# Side-chain swaps in a nanobody against the DnaA helix-turn-helix

The target is the DnaA protein helix-turn-helix from Alphaproteobacteria: MSGYDIRKLALTPAQKILSEVADRHGLTVADLRGRSRGTTIVRARQEAMYRLRAELTLSCPTVAGVINRDHTTVSHGAHAHADRHGLPKTWRTREAR

Starting nanobody, numbered sequentially along the chain: QVQLVESGGGLVQAGGSLRLSCAASGFTISGSMSHWYRQAPGKEREWVAAIFSSYGTTHYADSVKGRFTISRDNAKNTVYLQMNSLKPEDTAVYYCNVHKFLRGGGSADYWGQGTQVTVSS

Backbone model:
Amino acid sequence: MSGYDIRKLALTPAQKILSEVADRHGLTVADLRGRSRGTTIVRARQEAMYRLRAELTLSCPTVAGVINRDHTTVSHGAHAHADRHGLPKTWRTREAR
Amino acid sequence: QVQLVESGGGLVQAGGSLRLSCAASGFTISGSMSHWYRQAPGKEREWVAAIFSSYGTTHYADSVKGRFTISRDNAKNTVYLQMNSLKPEDTAVYYCNVHKFLRGGGSADYWGQGTQVTVSS
């Protein structure tokens, strides 16, 4: 599909979650996948990590590829978000890797 | 104005069933994460089940898997917990919780008042 407009491509469930989180934080998906380290952006990434782990039951390595991070950062980020908001950690700890 | 109201609790014999309801008013439960928690006397509150907003994925604590089913009816703005094969260990106050994501990265966390479930042997 040459000349693809990213807006015309069907989004995967993971891409939809990233877009939803970015929009709610006033960011882009590129911001979530990028290198910026501001508190707002870091918290948005961690929210995305939590939702990808919890809503789609994706492994930490799979989420790492989706959000351009290493899998230990994903594990920490999903836990941090859950702790900050009092949310359940619905994944198994031994599977987190 | 904003409320979660649980109902359906009561006294039931072991092996019985109850269906809890949690009706939301003043906000919509679509776009949220809905949960059931429970707290037995002298114990810390524990998570029981969750249903997530985007794909309706459900999760359960190991102690209730296969016996409890969480569900949601967005048109009625209501979350349910179907509890089957009840055991005395399920005796607790059951709380509905809805975590709603807000624009700007904030969130709102709503709790019901709780409904008592008592399972006699």

All structures and binding effects described here are computed predictions, not measurements.

## Aromatic contacts in CDR2 and CDR3

The first mutant, F52->L, replaces a CDR2 ring that packs on target A54 and E55. Versus the starting design, it is predicted to be the weaker binder. No reliable bound structure emerges, so the cause is unclear, and F52 stays.

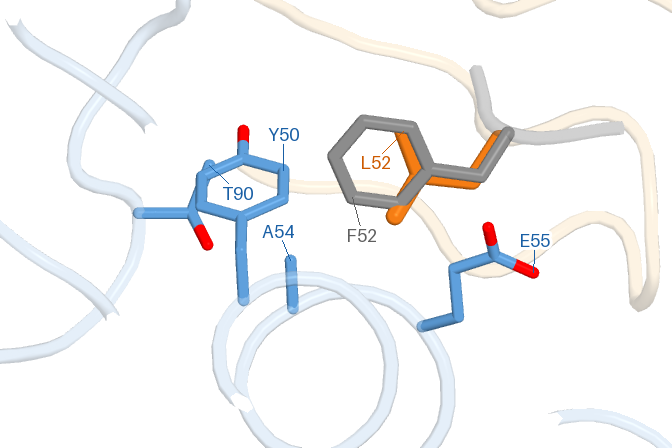
F52->L near target Y50, A54, E55 and T90, with the old side chain gray, the new one orange and target residues blue. Each close-up shows one of several predicted models, with close polar atoms joined by dashes; the text counts only contacts that most of the models share.

F101->Y adds a hydroxyl to a CDR3 ring lying against target R24, E47 and R51. The swap yields a tighter predicted binder and becomes the baseline, the design on which further mutants are built. Tyrosine keeps those contacts and also packs on and hydrogen-bonds to target H81. The hydroxyl likely anchors the ring in this polar site.

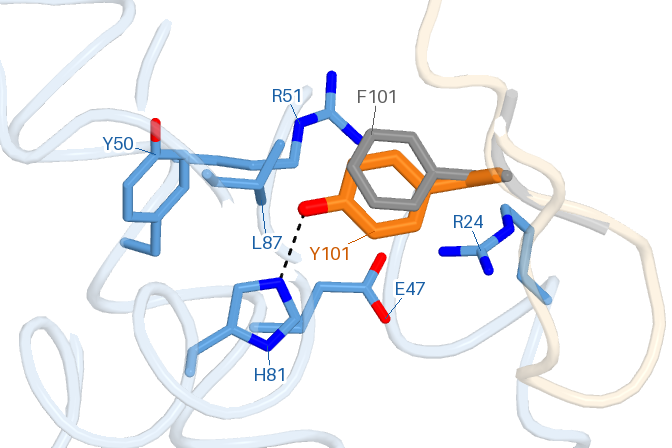
F101->Y with target R24, E47, R51 and H81.

## CDR1 and the CDR3 loop

M33->F changes a CDR1 residue that rests on target L87. Predicted binding is impaired, and the swap is dropped. The complex cannot be modelled with confidence; a rigid ring may fit poorly where flexible methionine can adapt.

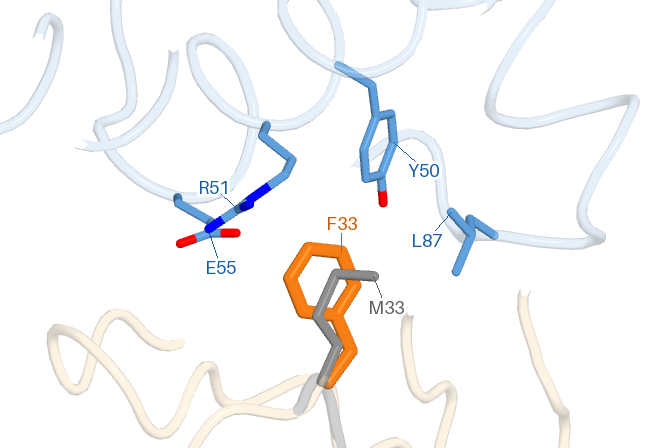
M33->F among target Y50, R51, E55 and L87.

L102->F alters a CDR3 residue that contacts target R24 through a backbone hydrogen bond. Versus the baseline, the mutant is predicted to be the weaker binder, and it is not kept. That bond survives, and binder S54 gains one to target E20. However, binder Y55 leaves target L56, binder Y101 leaves target R51, and the backbone of binder G106 loses its bond to target R24. The bulkier ring may shift the loop and the pose with it.

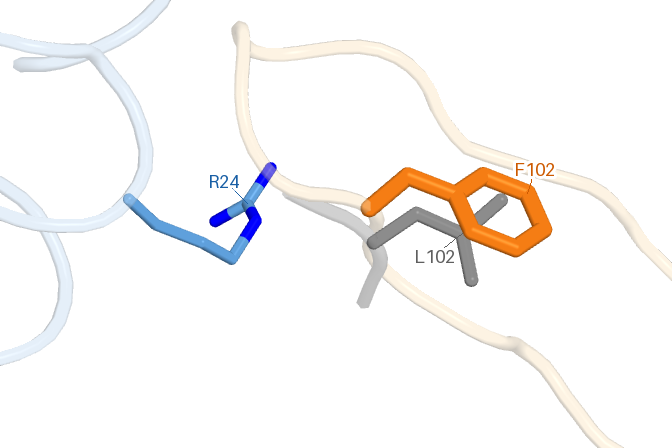
L102->F beside target R24.

R103->P replaces a CDR3 arginine that only grazes target R24. The result is a predicted binder about equivalent to the baseline, which retains R103. Proline makes similarly marginal contact, suggesting that this side chain contributes little.

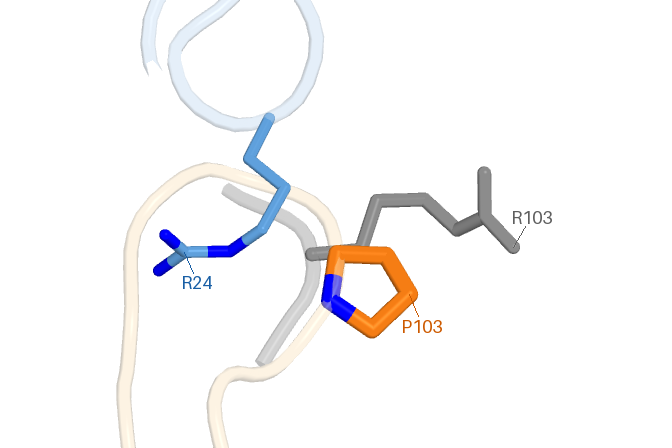
R103->P beside target R24.

## CDR2 along the target helices

Binder T57, which hydrogen-bonds to the backbone of target E55, is changed by T57->L. Modelled binding is impaired, so threonine stays. Leucine merely brushes target E55 and L56. It has no hydroxyl, and the lost hydrogen bond is the likely cost.

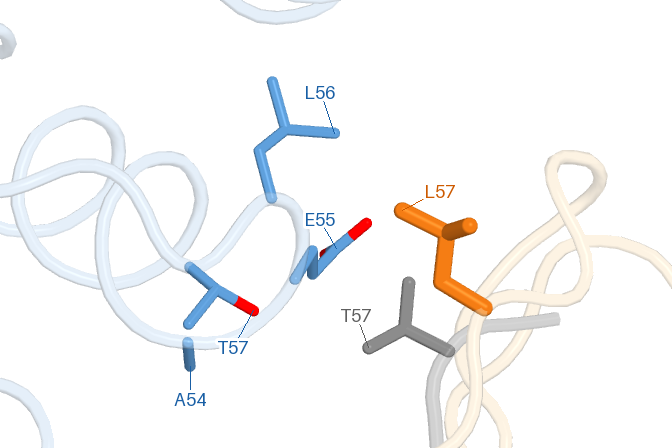
Binder T57->L with target A54, E55, L56 and T57.

The next mutant combines F52->T and T57->I. In the baseline, F52 packs on target A54, E55 and T90, while binder T57 bonds to the target E55 backbone. This mutant is expected to be a far weaker binder and is discarded. Its placement on the target is uncertain. Reduced hydrophobic bulk at 52 and a missing hydroxyl at 57 could both contribute, but their effects cannot be separated.

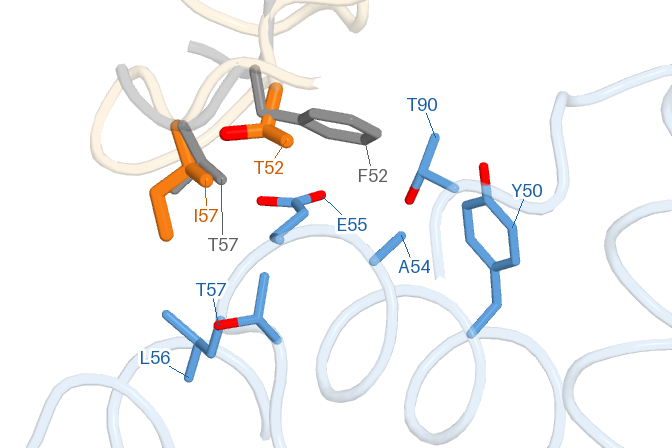
Binder F52->T and T57->I with target Y50, A54, E55 and T90.

S54->K and Y55->H are made together. Binder S54 makes only slight contact with target R51 and E55, whereas Y55 packs on target P13 and L56. The pair yields a looser predicted binder and is not adopted. Lysine forms a salt bridge with target E20, but histidine retains only the contact with target L56. Lost packing may outweigh the new charge pair, although neither swap is tested alone.

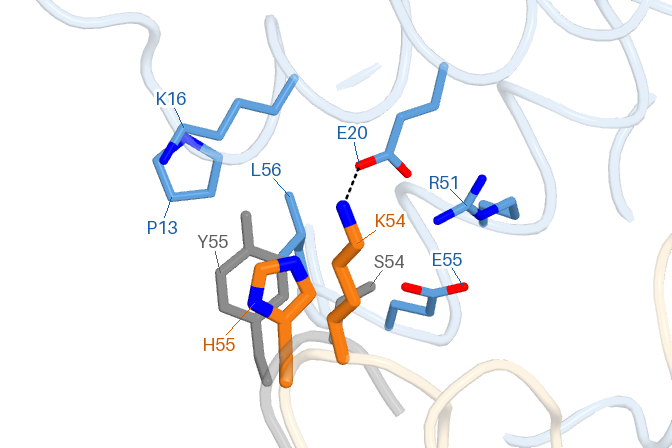
S54->K and Y55->H with target P13, E20, R51, E55 and L56.

## The site between target R24 and H81

Y101->Q removes the ring that packs on target R24, E47, R51 and H81 and hydrogen-bonds to H81. Predicted binding is severely impaired, and no dependable pose is found. Glutamine can form hydrogen bonds but probably lacks the reach and flat surface needed here.

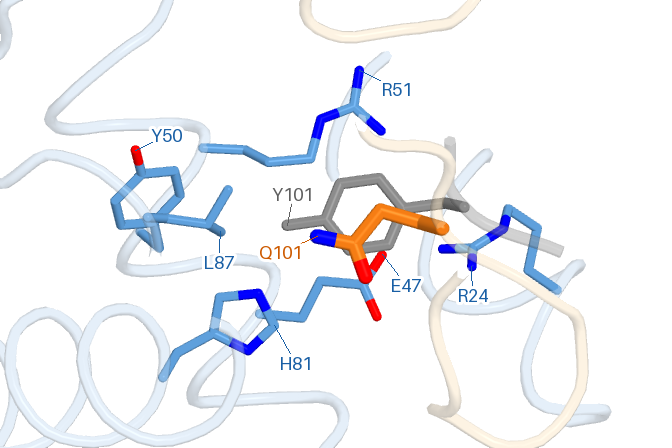
Y101->Q with target R24, E47, R51 and H81.

Y101->L puts a branched hydrocarbon in place of the same tyrosine. Versus the baseline, this is predicted to be a much weaker binder, again without a trustworthy bound structure. Hydrophobicity alone appears insufficient among these charged and polar neighbors.

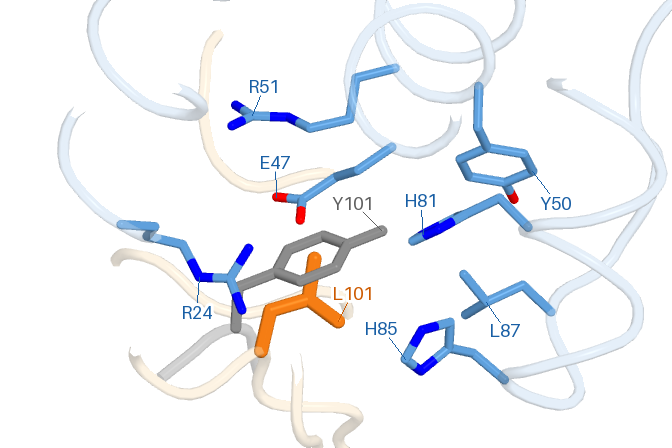
Y101->L with target R24, E47, R51, H81 and H85.

Y101->R offers the same site a long, positively charged side chain. It yields a far looser predicted binder, whose position is unresolved. Arginine could in principle pair with target E47, but it would also sit near target R24 and R51, which may repel it. Y101 remains in the baseline.

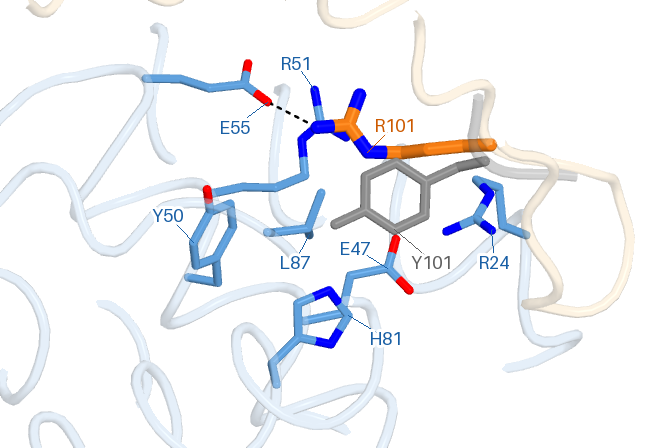
Y101->R with target R24, E47, R51 and H81.

## Packing around target L87, A54 and H81

H99->F changes a CDR3 histidine that lies against target H85 and L87. Predicted binding is improved, and this mutant becomes the baseline. Phenylalanine keeps both partners, while binder M33 gains contact with target R51 and binder F52 with target Y50. A nonpolar ring probably suits the leucine surface better and may help seat the neighboring loops.

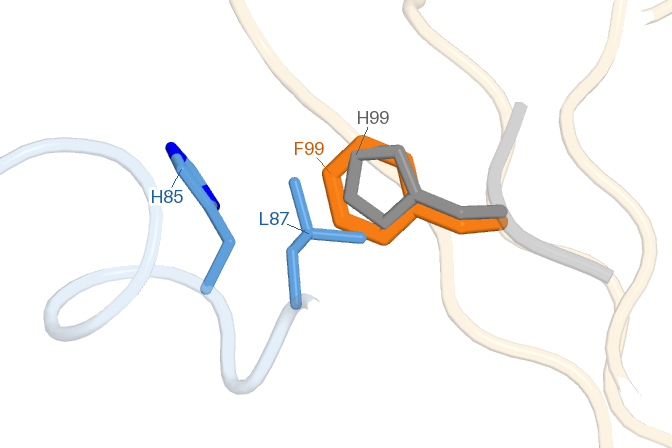
H99->F against target H85 and L87.

F52->L is now made in the design carrying Y101 and F99, where F52 packs on target Y50, A54 and E55. This mutant is expected to be the stronger binder and is carried forward. Leucine keeps target A54 and E55 but gives up Y50, and binder M33 loses target R51. Binder S53, however, now packs on and hydrogen-bonds to target E55.

The same swap was unfavorable in the starting design, so its effect depends on context. With CDR3 better anchored, a smaller side chain may let CDR2 settle against target E55.

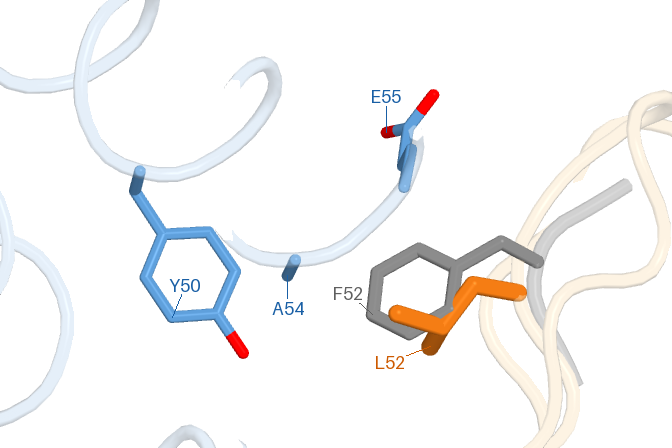
F52->L with target Y50, A54 and E55.

Y101->F restores the original ring, removing the hydroxyl that bonds to target H81. The reversal yields a much looser predicted binder and is discarded. No convincing pose remains, although the starting design had one with phenylalanine here. The hydroxyl seems to matter even more in this background.

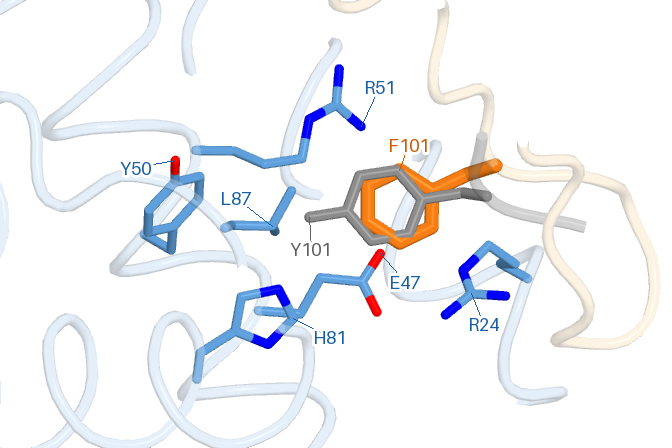
Y101->F with target R24, E47, R51 and H81.

## Polar contacts near target E20, R24 and H85

S54->R in CDR2 is paired with D109->N in CDR3; neither old residue has a steady target contact. Modelled binding is improved, and both swaps enter the baseline. Arginine forms a salt bridge with target E20, despite lying near the like charge of target R51. Asparagine removes a negative charge and only skims target H85.

The salt bridge is a plausible contributor, but neither swap can be credited alone. The earlier lysine mutant formed a similar bridge and fared worse, though it also lacked binder Y55.

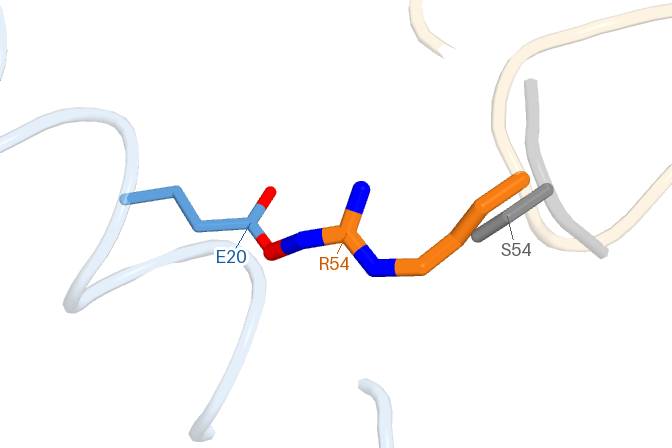
S54->R with target E20.

S107->N replaces a CDR3 serine that hydrogen-bonds to target H85. Versus the baseline, the mutant is predicted to be the stronger binder, and it is kept. Asparagine bonds to both target H85 and R24, while binder G104 loses its backbone bond to target R24. The longer amide side chain likely helps by bridging two parts of the target.

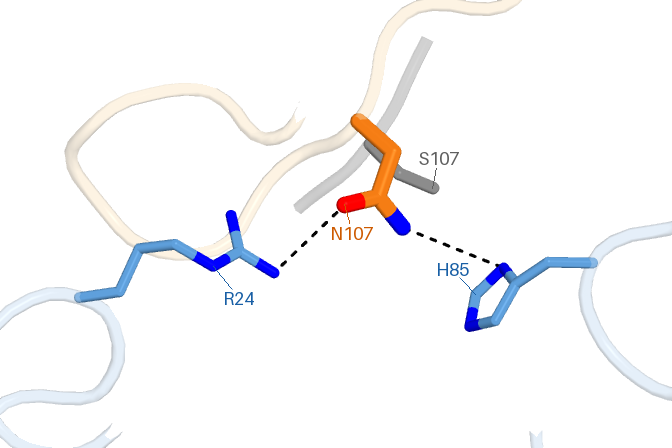
S107->N with target R24 and H85.

## The CDR3 rings at 101 and 99

Y101->T shortens the side chain that spans target R24, E47, R51 and H81. It yields a far looser predicted binder and is dropped. Threonine touches only target R24. It carries a hydroxyl, but is probably too short to fill the site or reach target H81.

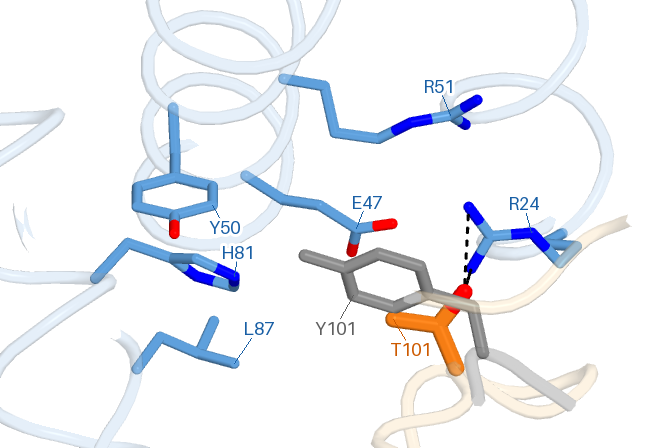
Y101->T with target R24, E47, R51 and H81.

F99->N replaces the ring on target H85 and L87 with a small polar amide. Predicted binding is greatly impaired, so F99 stays. The bound arrangement is uncertain, but the ranking of phenylalanine above both histidine and asparagine suggests a preference for a large nonpolar surface.

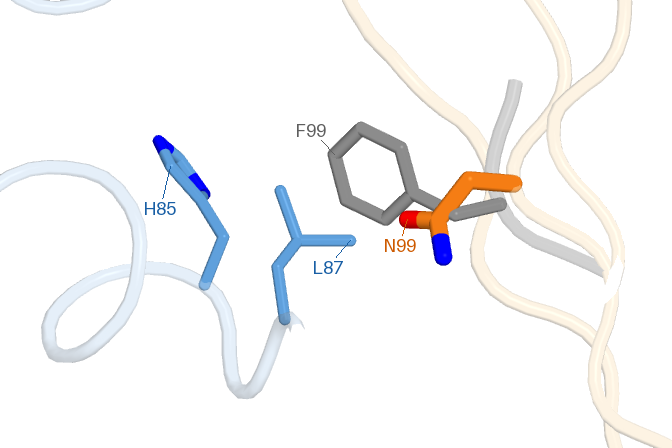
F99->N, laid onto the earlier design's pose, with target H85 and L87.

## The overall interface

The best design carries F52->L, S54->R, H99->F, F101->Y, S107->N and D109->N. It is predicted to bind far better than the start, with a confidently modelled interface.

Its sequence is: QVQLVESGGGLVQAGGSLRLSCAASGFTISGSMSHWYRQAPGKEREWVAAILSRYGTTHYADSVKGRFTISRDNAKNTVYLQMNSLKPEDTAVYYCNVFKYLRGGGNANYWGQGTQVTVSS

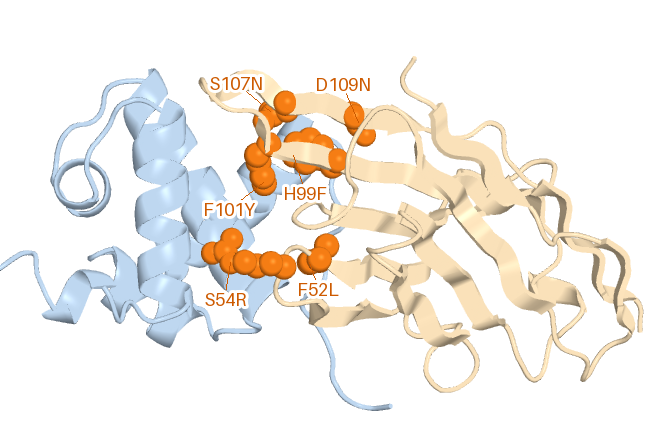
The final complex, with the target pale blue, the binder pale orange and side chains that differ from the start as orange spheres.

## What the predictions favor

The clearest preferences are in CDR3. The predictions favor tyrosine at binder 101, with its ring against target R24, E47 and R51 and its hydroxyl bonded to H81. They favor phenylalanine at 99 on target H85 and L87, and asparagine at 107 bridging target R24 and H85. The backbone of binder L102, G105 and G106 also holds target R24, while position 103 tolerates proline.

In CDR2, the predictions favor a hydroxyl at binder 57 for the target E55 backbone, and leucine at 52 once Y101 and F99 are present. Arginine at 54 facing target E20, and tyrosine at 55 on target P13, I17 and L56, are supported less directly, because those positions change only in double mutants. Binder H35, Y37, W47 and H59 contact the target's G86 to T90 loop but are untested.

The swaps to avoid, by these predictions, are any tested replacement of Y101, a small polar residue at 99, a nonpolar residue at 57, and phenylalanine at 33 or 102.